The target is bacterial ribonuclease H.

Target sequence: MKKVIIYTDGACRGNGQENTIGAYGIVLMYGEHKKEIKKAFRDTTNNIMELSAVVEALSLLKEPCSIELYSDSAYVINAINQKWLDNWKKNNWKTASKSPVKNKELWEKLDELLKKHSVKFIKVKGHSDNEYNNRCDKLANEAMDEFNV

Starting minibinder sequence: SAEEARLALADILEEALRAAMAKMEDADSPEEVRRWIRVADELFRIAEEYGLNENLKFYREVLDKKVAEFERSQQ

Computed backbone of the complex, before any changes:
Amino acid sequence: MKKVIIYTDGACRGNGQENTIGAYGIVLMYGEHKKEIKKAFRDTTNNIMELSAVVEALSLLKEPCSIELYSDSAYVINAINQKWLDNWKKNNWKTASKSPVKNKELWEKLDELLKKHSVKFIKVKGHSDNEYNNRCDKLANEAMDEFNV
Amino acid sequence: SAEEARLALADILEEALRAAMAKMEDADSPEEVRRWIRVADELFRIAEEYGLNENLKFYREVLDKKVAEFERSQQ
Repeated sequence: MKKVIIYTDGACRGNGQENTIGAYGIVLMYGEHKKEIKKAFRDTTNNIMELSAVVEALSLLKEPCSIELYSDSAYVINAINQKWLDNWKKNNWKTASKSPVKNKELWEKLDELLKKHSVKFIKVKGHSDNEYNNRCDKLANEAMDEFNV
Repeated sequence: SAEEARLALADILEEALRAAMAKMEDADSPEEVRRWIRVADELFRIAEEYGLNENLKFYREVLDKKVAEFERSQQ
């Protein structure tokens, strides 16, 4: 399997307000190759941007890969590492109250991608000295700055 | 309604349990782990009082495993 290193970061300005703008930044590395992606969205949330970044990054891979994916998102990291995703699947995508789990469609897309690839999720501290996490943050902010609001 | 309120409590407890377990994972000392275990235990006491044990069964199983692992590490 090809070995790929991925960093993602999502951000949202005005989270919980009208006319929010959010974005994500992605850095994918394979050997000496590096690919950077940034994209902005209207009316979104931090959690949607963090999860969307992971889904987009994995979706770009054309064949099964062995992946180390770095994220500072507790929402994404804990869902995988503490088996929340597995529990949601087992419980027909319902919360403790039997209400629908938020962002089910994105989680389902991620689950499909996790079946294709060997992915290790690694938590990065937010606002750390990590070069590539900081690069993803800059990409996300650039995308939001370039978005005509 | 009372039933709507009870079910809303289930979701609140679920979020609180997830937060407590995340704090246990990030803890820097055995004393911090023990404090978050006590928080989780109180959340389950509330769940029992309102008949929500089945709604939160997954988290009970996870907590029991984490507590067993922690106790073994203190030997």

All structures and binding changes described here are computed predictions, not laboratory measurements.

## Mutant 1: positions 7, 18 and 26

The binder receives alanine in place of Leu7, asparagine in place of Arg18 and threonine in place of Asp26. The old residues respectively touch the target's Ser97, rest on its Trp84 and form a salt bridge with its Lys123. The predicted effect is a large loss of binding relative to the parent sequence, here the starting design. No reliable complex emerges, perhaps because three contacting side chains shorten at once.

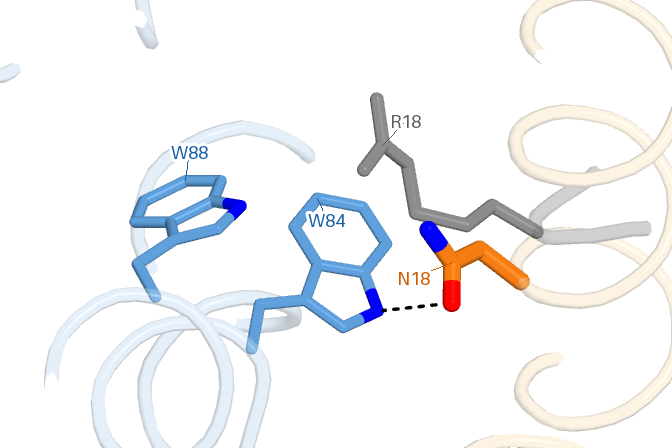
Asparagine (orange) in place of Arg18 (gray), with target Trp84 and Trp88 (blue). Each close-up shows one of several predicted models, with close polar atoms joined by dashes; the description keeps to bonds found in a majority of the models.

## Mutant 2: positions 25, 55 and 56

The edits are lysine in place of Glu25, glutamine in place of Asn55 and phenylalanine in place of Leu56. Glu25 grazes target Gln82 and Leu56 grazes target Ala96, while Asn55 sits against that alanine and hydrogen-bonds to its backbone. This binder is predicted to fall far short of the parent sequence. Its placement is uncertain, so the cause is unresolved, though glutamine may be too long for the backbone bond.

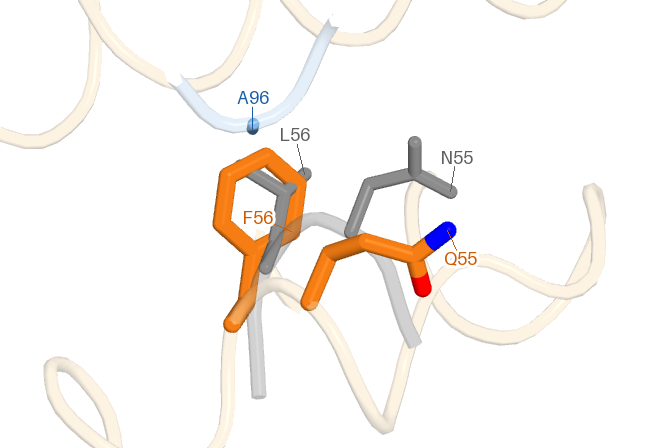
Glutamine in place of Asn55 and phenylalanine in place of Leu56, with target Ala96.

## Mutant 3: positions 18, 25 and 58

Here we have glutamate in place of Arg18, glutamine in place of Glu25 and isoleucine in place of Phe58. Arg18 meets target Trp84, Glu25 skims target Gln82, and Phe58 lies against target Lys83 and Asn87. Modelled binding is much weaker than the parent's. With no dependable pose, both the charge reversal and the lost ring remain suspects.

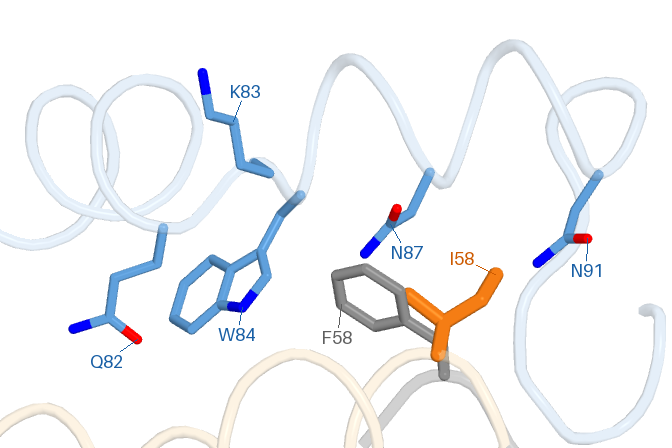
Isoleucine in place of Phe58, with target Lys83, Trp84 and Asn87.

## Mutant 4: positions 14 and 26

Aspartate in place of Glu14 accompanies lysine in place of Asp26. Glu14 hydrogen-bonds to the backbone of target Ala96, and Asp26 pairs with target Lys123. The prediction is strongly affinity-reducing. No convincing pose remains; aspartate may not reach the backbone, and the two lysines would probably repel.

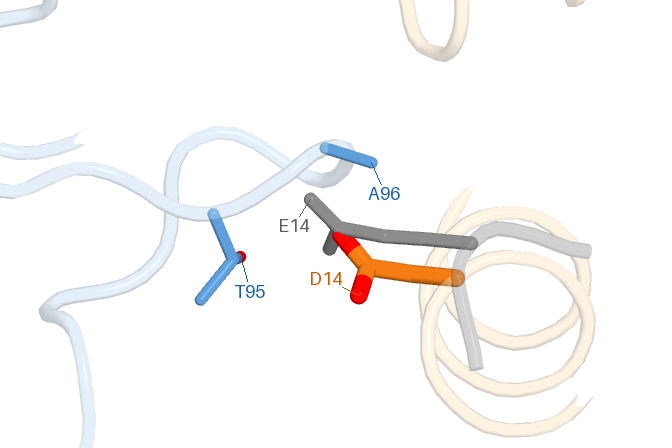
Aspartate in place of Glu14, with target Thr95 and Ala96.

## Mutant 5: position 58

The sole edit is asparagine in place of Phe58, whose ring contacts target Lys83 and Asn87. Its effect is to reduce predicted binding relative to the parent sequence. Asn58 touches target Asn87 and Lys90 and hydrogen-bonds to target Lys90 and Asn91. These bonds, which compete with water, apparently cannot repay the loss of the ring's packing.

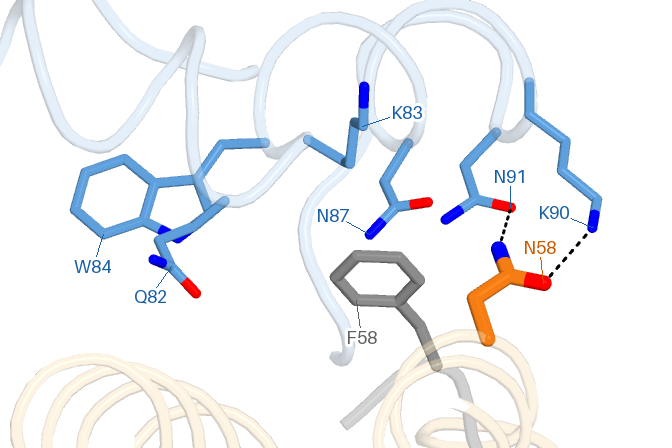
Asparagine in place of Phe58, with target Asn87, Lys90 and Asn91.

## Mutant 6: positions 14, 21 and 58

This mutant has glutamine in place of Glu14, leucine in place of Met21 and methionine in place of Phe58. On the target, Glu14 bonds to Ala96, Met21 brushes Gln82, and Phe58 covers Lys83 and Asn87. The binder greatly underperforms its parent in computed binding. It cannot be placed reliably, which suggests that even conservative edits are costly in this combination.

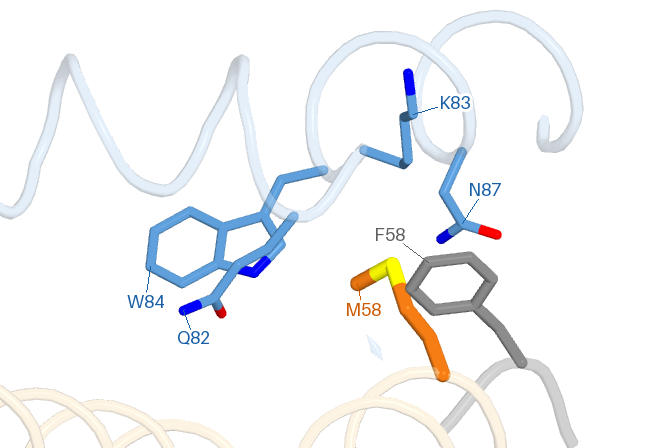
Methionine in place of Phe58, with target Lys83 and Asn87.

## Mutant 7: positions 11 and 58

Leucine goes in place of both Asp11 and Phe58. Asp11 hydrogen-bonds to target Thr95 and Ser97, including the serine's backbone, while Phe58 leans on target Lys83 and Asn87. Predicted binding is far weaker than the parent's. There is no trustworthy pose, but a leucine side chain cannot make aspartate's hydrogen bonds, a likely part of the cost.

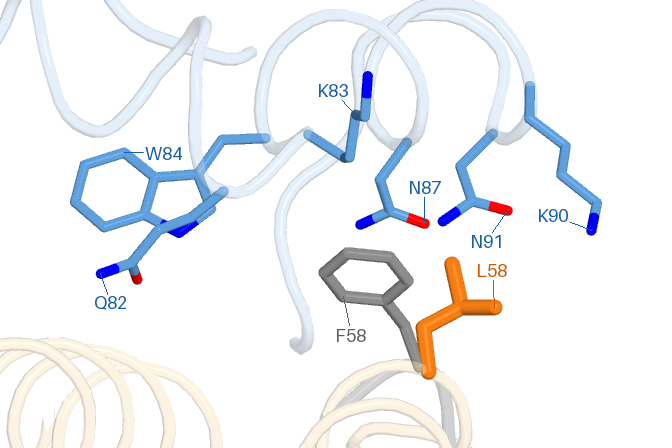
Leucine in place of Phe58, overlaid on the parent's pose, with target Lys83 and Asn87.

## Mutant 8: positions 7 and 58

Valine stands in place of Leu7, which touches target Ser97, and of Phe58, which touches target Lys83 and Asn87. The pair is modelled as sharply affinity-reducing. The binding mode is uncertain; valine is short and poorly suited to helices, and either property could matter.

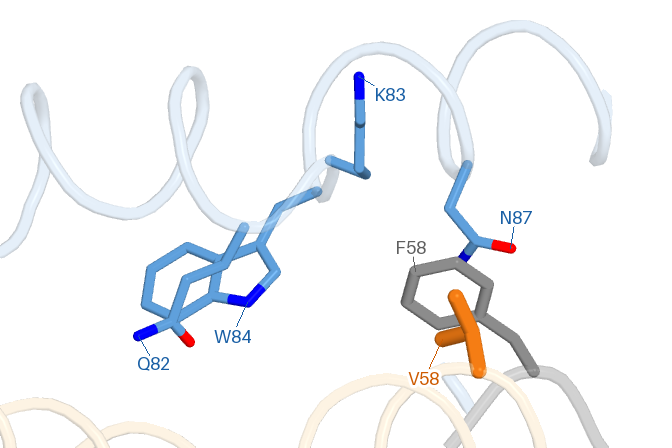
Valine in place of Phe58, with target Lys83 and Asn87.

## Mutant 9: position 58

Next comes tyrosine in place of Phe58, the ring beside target Lys83 and Asn87. This does essentially nothing to predicted binding, and the parent sequence stays. Tyr58 still rests on Asn87 and adds hydrogen bonds to the target backbone at Gln82 and Lys83. Compared with asparagine, this suggests that the ring matters more than added hydrogen bonds.

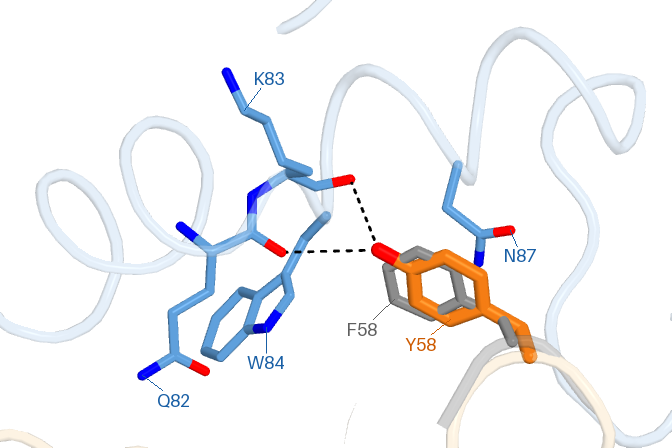
Tyrosine in place of Phe58, with target Gln82, Lys83 and Asn87.

## Mutant 10: position 7

The edit is methionine in place of Leu7, which sits against target Ser97. This binder roughly matches its parent in predicted binding and is not kept. Met7 makes the same contact, so either long nonpolar side chain seems adequate.

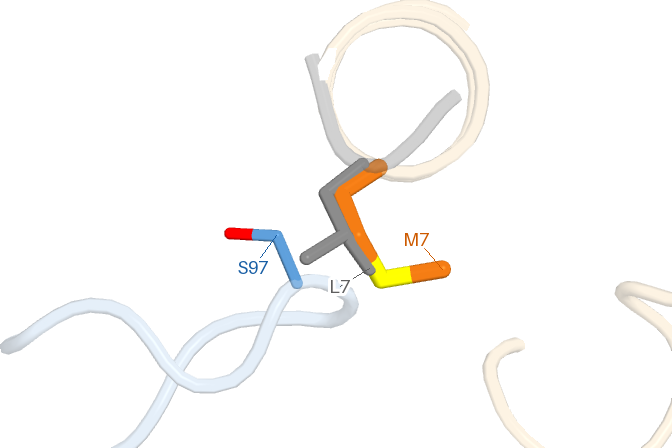
Methionine in place of Leu7, with target Ser97.

## Mutant 11: positions 14, 22 and 59

Phenylalanine goes in place of Glu14, and leucine in place of both Ala22 and Tyr59. Glu14 bonds to target Ala96, Ala22 lightly touches target Asn78 and Gln82, and Tyr59 skims target Trp84 and Asn87. Computed binding is far below the parent's. No credible pose results; the lost hydrogen-bonding group and added bulk could both contribute.

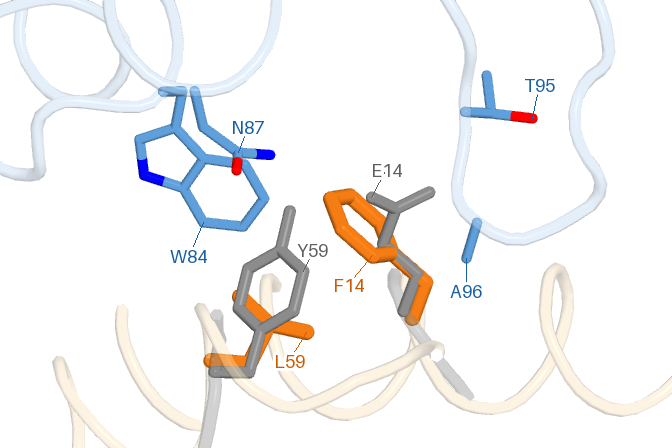
Phenylalanine in place of Glu14 and leucine in place of Tyr59, with target Trp84, Asn87 and Ala96.

## Mutant 12: positions 10, 14 and 58

The binder takes isoleucine in place of Ala10, leucine in place of Glu14 and serine in place of Phe58. Ala10 and Glu14 contact target Ala96, and Phe58 contacts target Lys83 and Asn87. The combination is predicted to be affinity-reducing. Ile10 still meets Ala96, but Leu14 and Ser58 find no lasting partner. The binder shifts, bringing its Leu7 and Asp11 onto Ala96 as its Asn55 lets go, which probably compensates only partly.

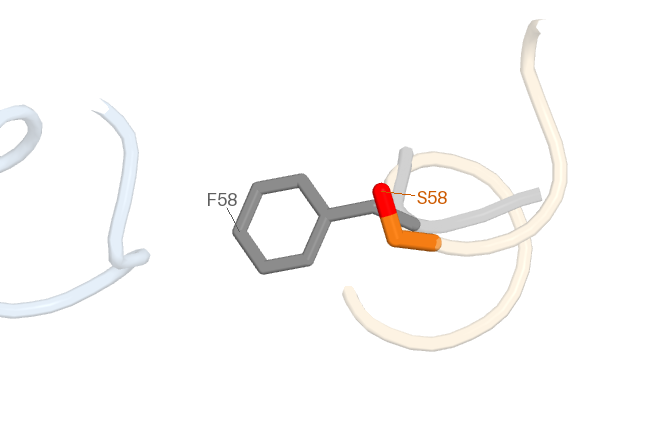
Serine in place of Phe58, with the parent binder overlaid on the new pose.

## Mutant 13: position 62

The edit is glutamine in place of Val62, which has no persistent target contact. Its predicted effect is to improve binding, and this mutant becomes the parent sequence. Gln62 just reaches target Gln82. A longer, polar side chain may suit this edge, though so faint a contact hardly explains the gain.

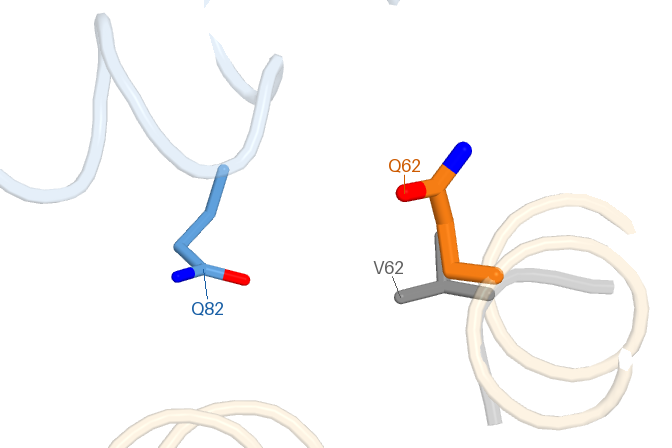
Glutamine in place of Val62, with target Gln82.

## Mutant 14: positions 8, 18 and 69

Now we have glutamate in place of Ala8, methionine in place of Arg18 and lysine in place of Glu69. Of these, only Arg18 steadily touches the target, at Trp84. This binder outperforms the parent sequence in modelled binding, and all three edits are carried forward. Met18 rests on Trp84, while Glu8 and Lys69 make no regular contact. Uncharged, flexible methionine plausibly suits the indole ring, but its contribution is not isolated.

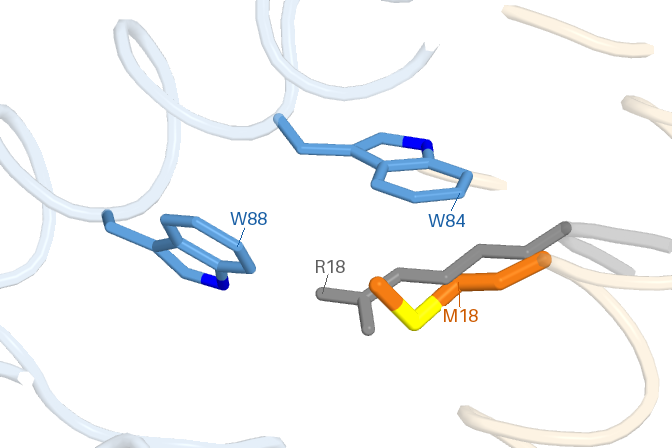
Methionine in place of Arg18, with target Trp84 and Trp88.

## Mutant 15: positions 18, 55 and 58

The edits are isoleucine in place of Met18, tryptophan in place of Asn55 and threonine in place of Phe58. On the target, Met18 meets Trp84, Asn55 bonds to Ala96, and Phe58 meets Lys83 and Asn87. Predicted binding is much weaker than the parent's. In a shifted pose, Ile18 and Thr58 touch Trp84 and Trp55 touches Ala96. Binder positions 14 and 55 lose their hydrogen bonds to Ala96, and a new one from binder Asp11 apparently cannot compensate.

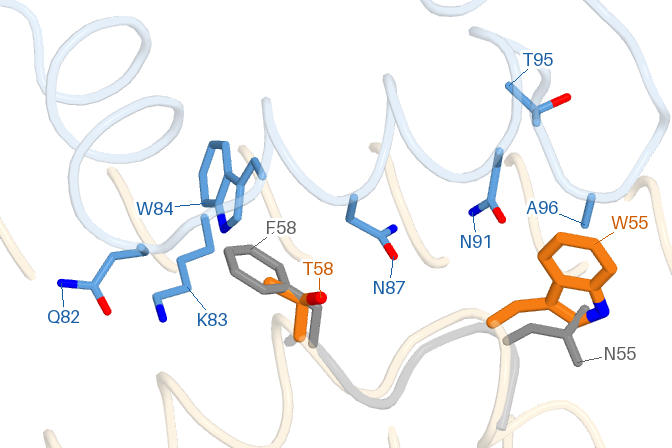
Threonine in place of Phe58 and tryptophan in place of Asn55, with target Trp84 and Ala96 and the parent overlaid on the new pose.

## Mutant 16: positions 22 and 25

Serine in place of Ala22 joins glutamine in place of Glu25; the old residues graze target Asn78 and Gln82, respectively. The prediction is affinity-neutral, so the parent sequence stays. Ser22 hydrogen-bonds to Asn78 and Gln25 still brushes Gln82. The new bond may merely replace one with water.

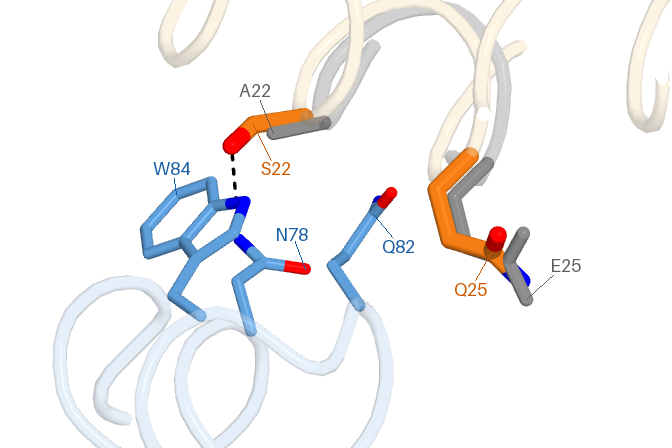
Serine in place of Ala22 and glutamine in place of Glu25, with target Asn78 and Gln82.

## Mutant 17: position 21

This mutant has tryptophan in place of Met21, which lacks a stable target contact in the parent sequence. The edit greatly reduces predicted binding. Trp21 presses on target Gln82, which loses its hydrogen bond to binder Lys66. The bulky indole may disturb this region, outweighing new contacts that include a salt bridge from binder Glu15 to target Lys102.

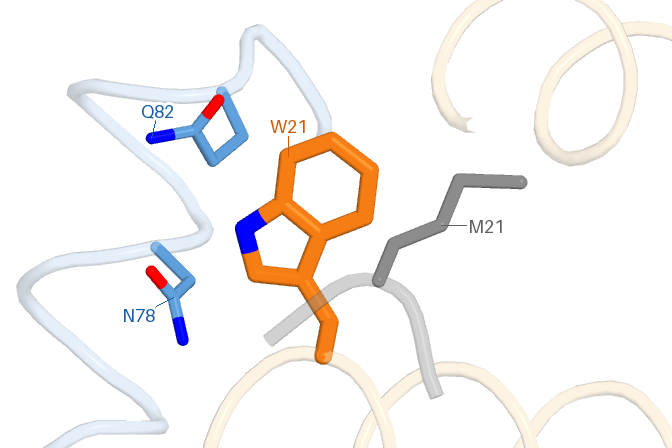
Tryptophan in place of Met21, with target Asn78 and Gln82.

## Mutant 18: positions 18 and 62

Glutamine goes in place of Met18, which lies on target Trp84, and valine in place of Gln62, which skims target Gln82 and Lys83. This binder is expected to bind far less well than its parent. Gln18 still touches Trp84, while Val62 has no consistent partner. Undoing the earlier gain at position 62 probably contributes, and a polar amide may suit the indole less than methionine does.

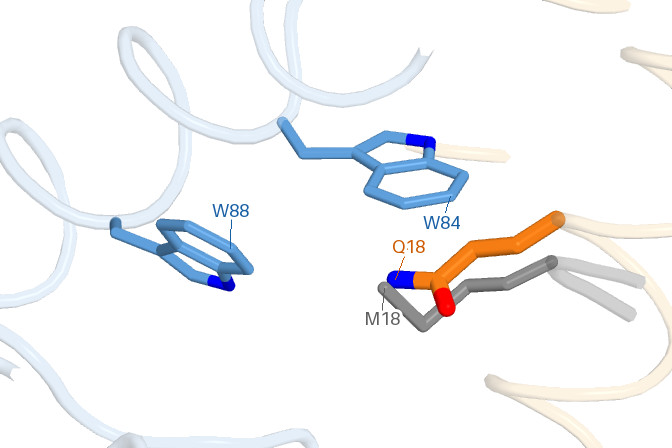
Glutamine in place of Met18, with target Trp84 and Trp88.

## Mutant 19: positions 21 and 25

The edits are phenylalanine in place of Met21, which has no sustained target contact, and alanine in place of Glu25, which grazes target Gln82. Predicted binding is stronger than the parent's, and both edits are kept. Phe21 lightly touches Gln82, and Ala25 brushes target Asn78 and Gln82. Phenylalanine may fit where tryptophan crowds, or trimming Glu25 may help; these faint contacts do not settle it.

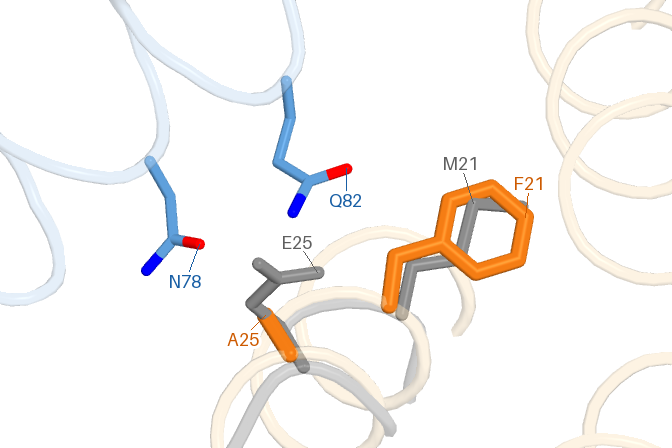
Alanine in place of Glu25 and phenylalanine in place of Met21, with target Asn78 and Gln82.

## What this target wants

Mutant 19 is the best design overall, with a confidently modelled interface and far better predicted binding than the start. It carries Glu8, Met18, Phe21, Ala25, Gln62 and Lys69.

Final sequence: SAEEARLELADILEEALMAAFAKMADADSPEEVRRWIRVADELFRIAEEYGLNENLKFYREQLDKKVAKFERSQQ

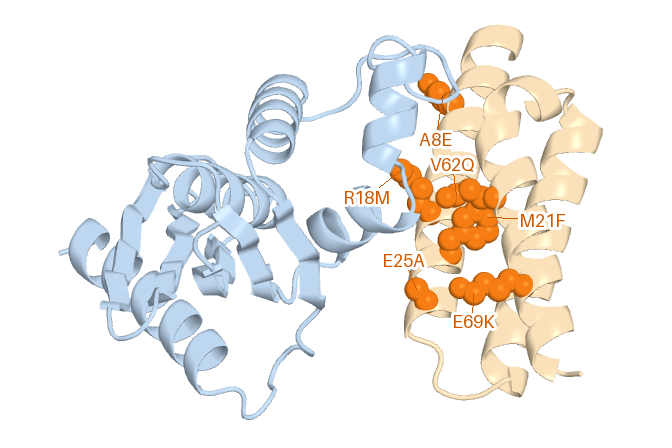
The final complex, with the target pale blue, the binder pale orange and side chains that differ from the start as orange spheres.

The predictions favor a polar grip on the target's Thr95 to Ser97 loop, with hydrogen bonds from binder Asp11, Glu14 and Asn55, flanked by Ala10 and either leucine or methionine at position 7. They also favor phenylalanine or tyrosine at binder position 58, against target Lys83 and Asn87. The best design lays Met18 on target Trp84 and Trp88, pairs Asp26 with target Lys123 and bonds Lys66 to target Gln82. Among these positions, only 7 and 58 are tested alone, so the other preferences are less certain.

Near target Gln82, the predictions favor glutamine at binder position 62, and Phe21 together with Ala25. They argue against tryptophan at position 21, losing the ring at 58, and combinations that alter the residues hydrogen-bonded to the loop. Extra hydrogen bonds from positions 22 or 58 bring no predicted gain.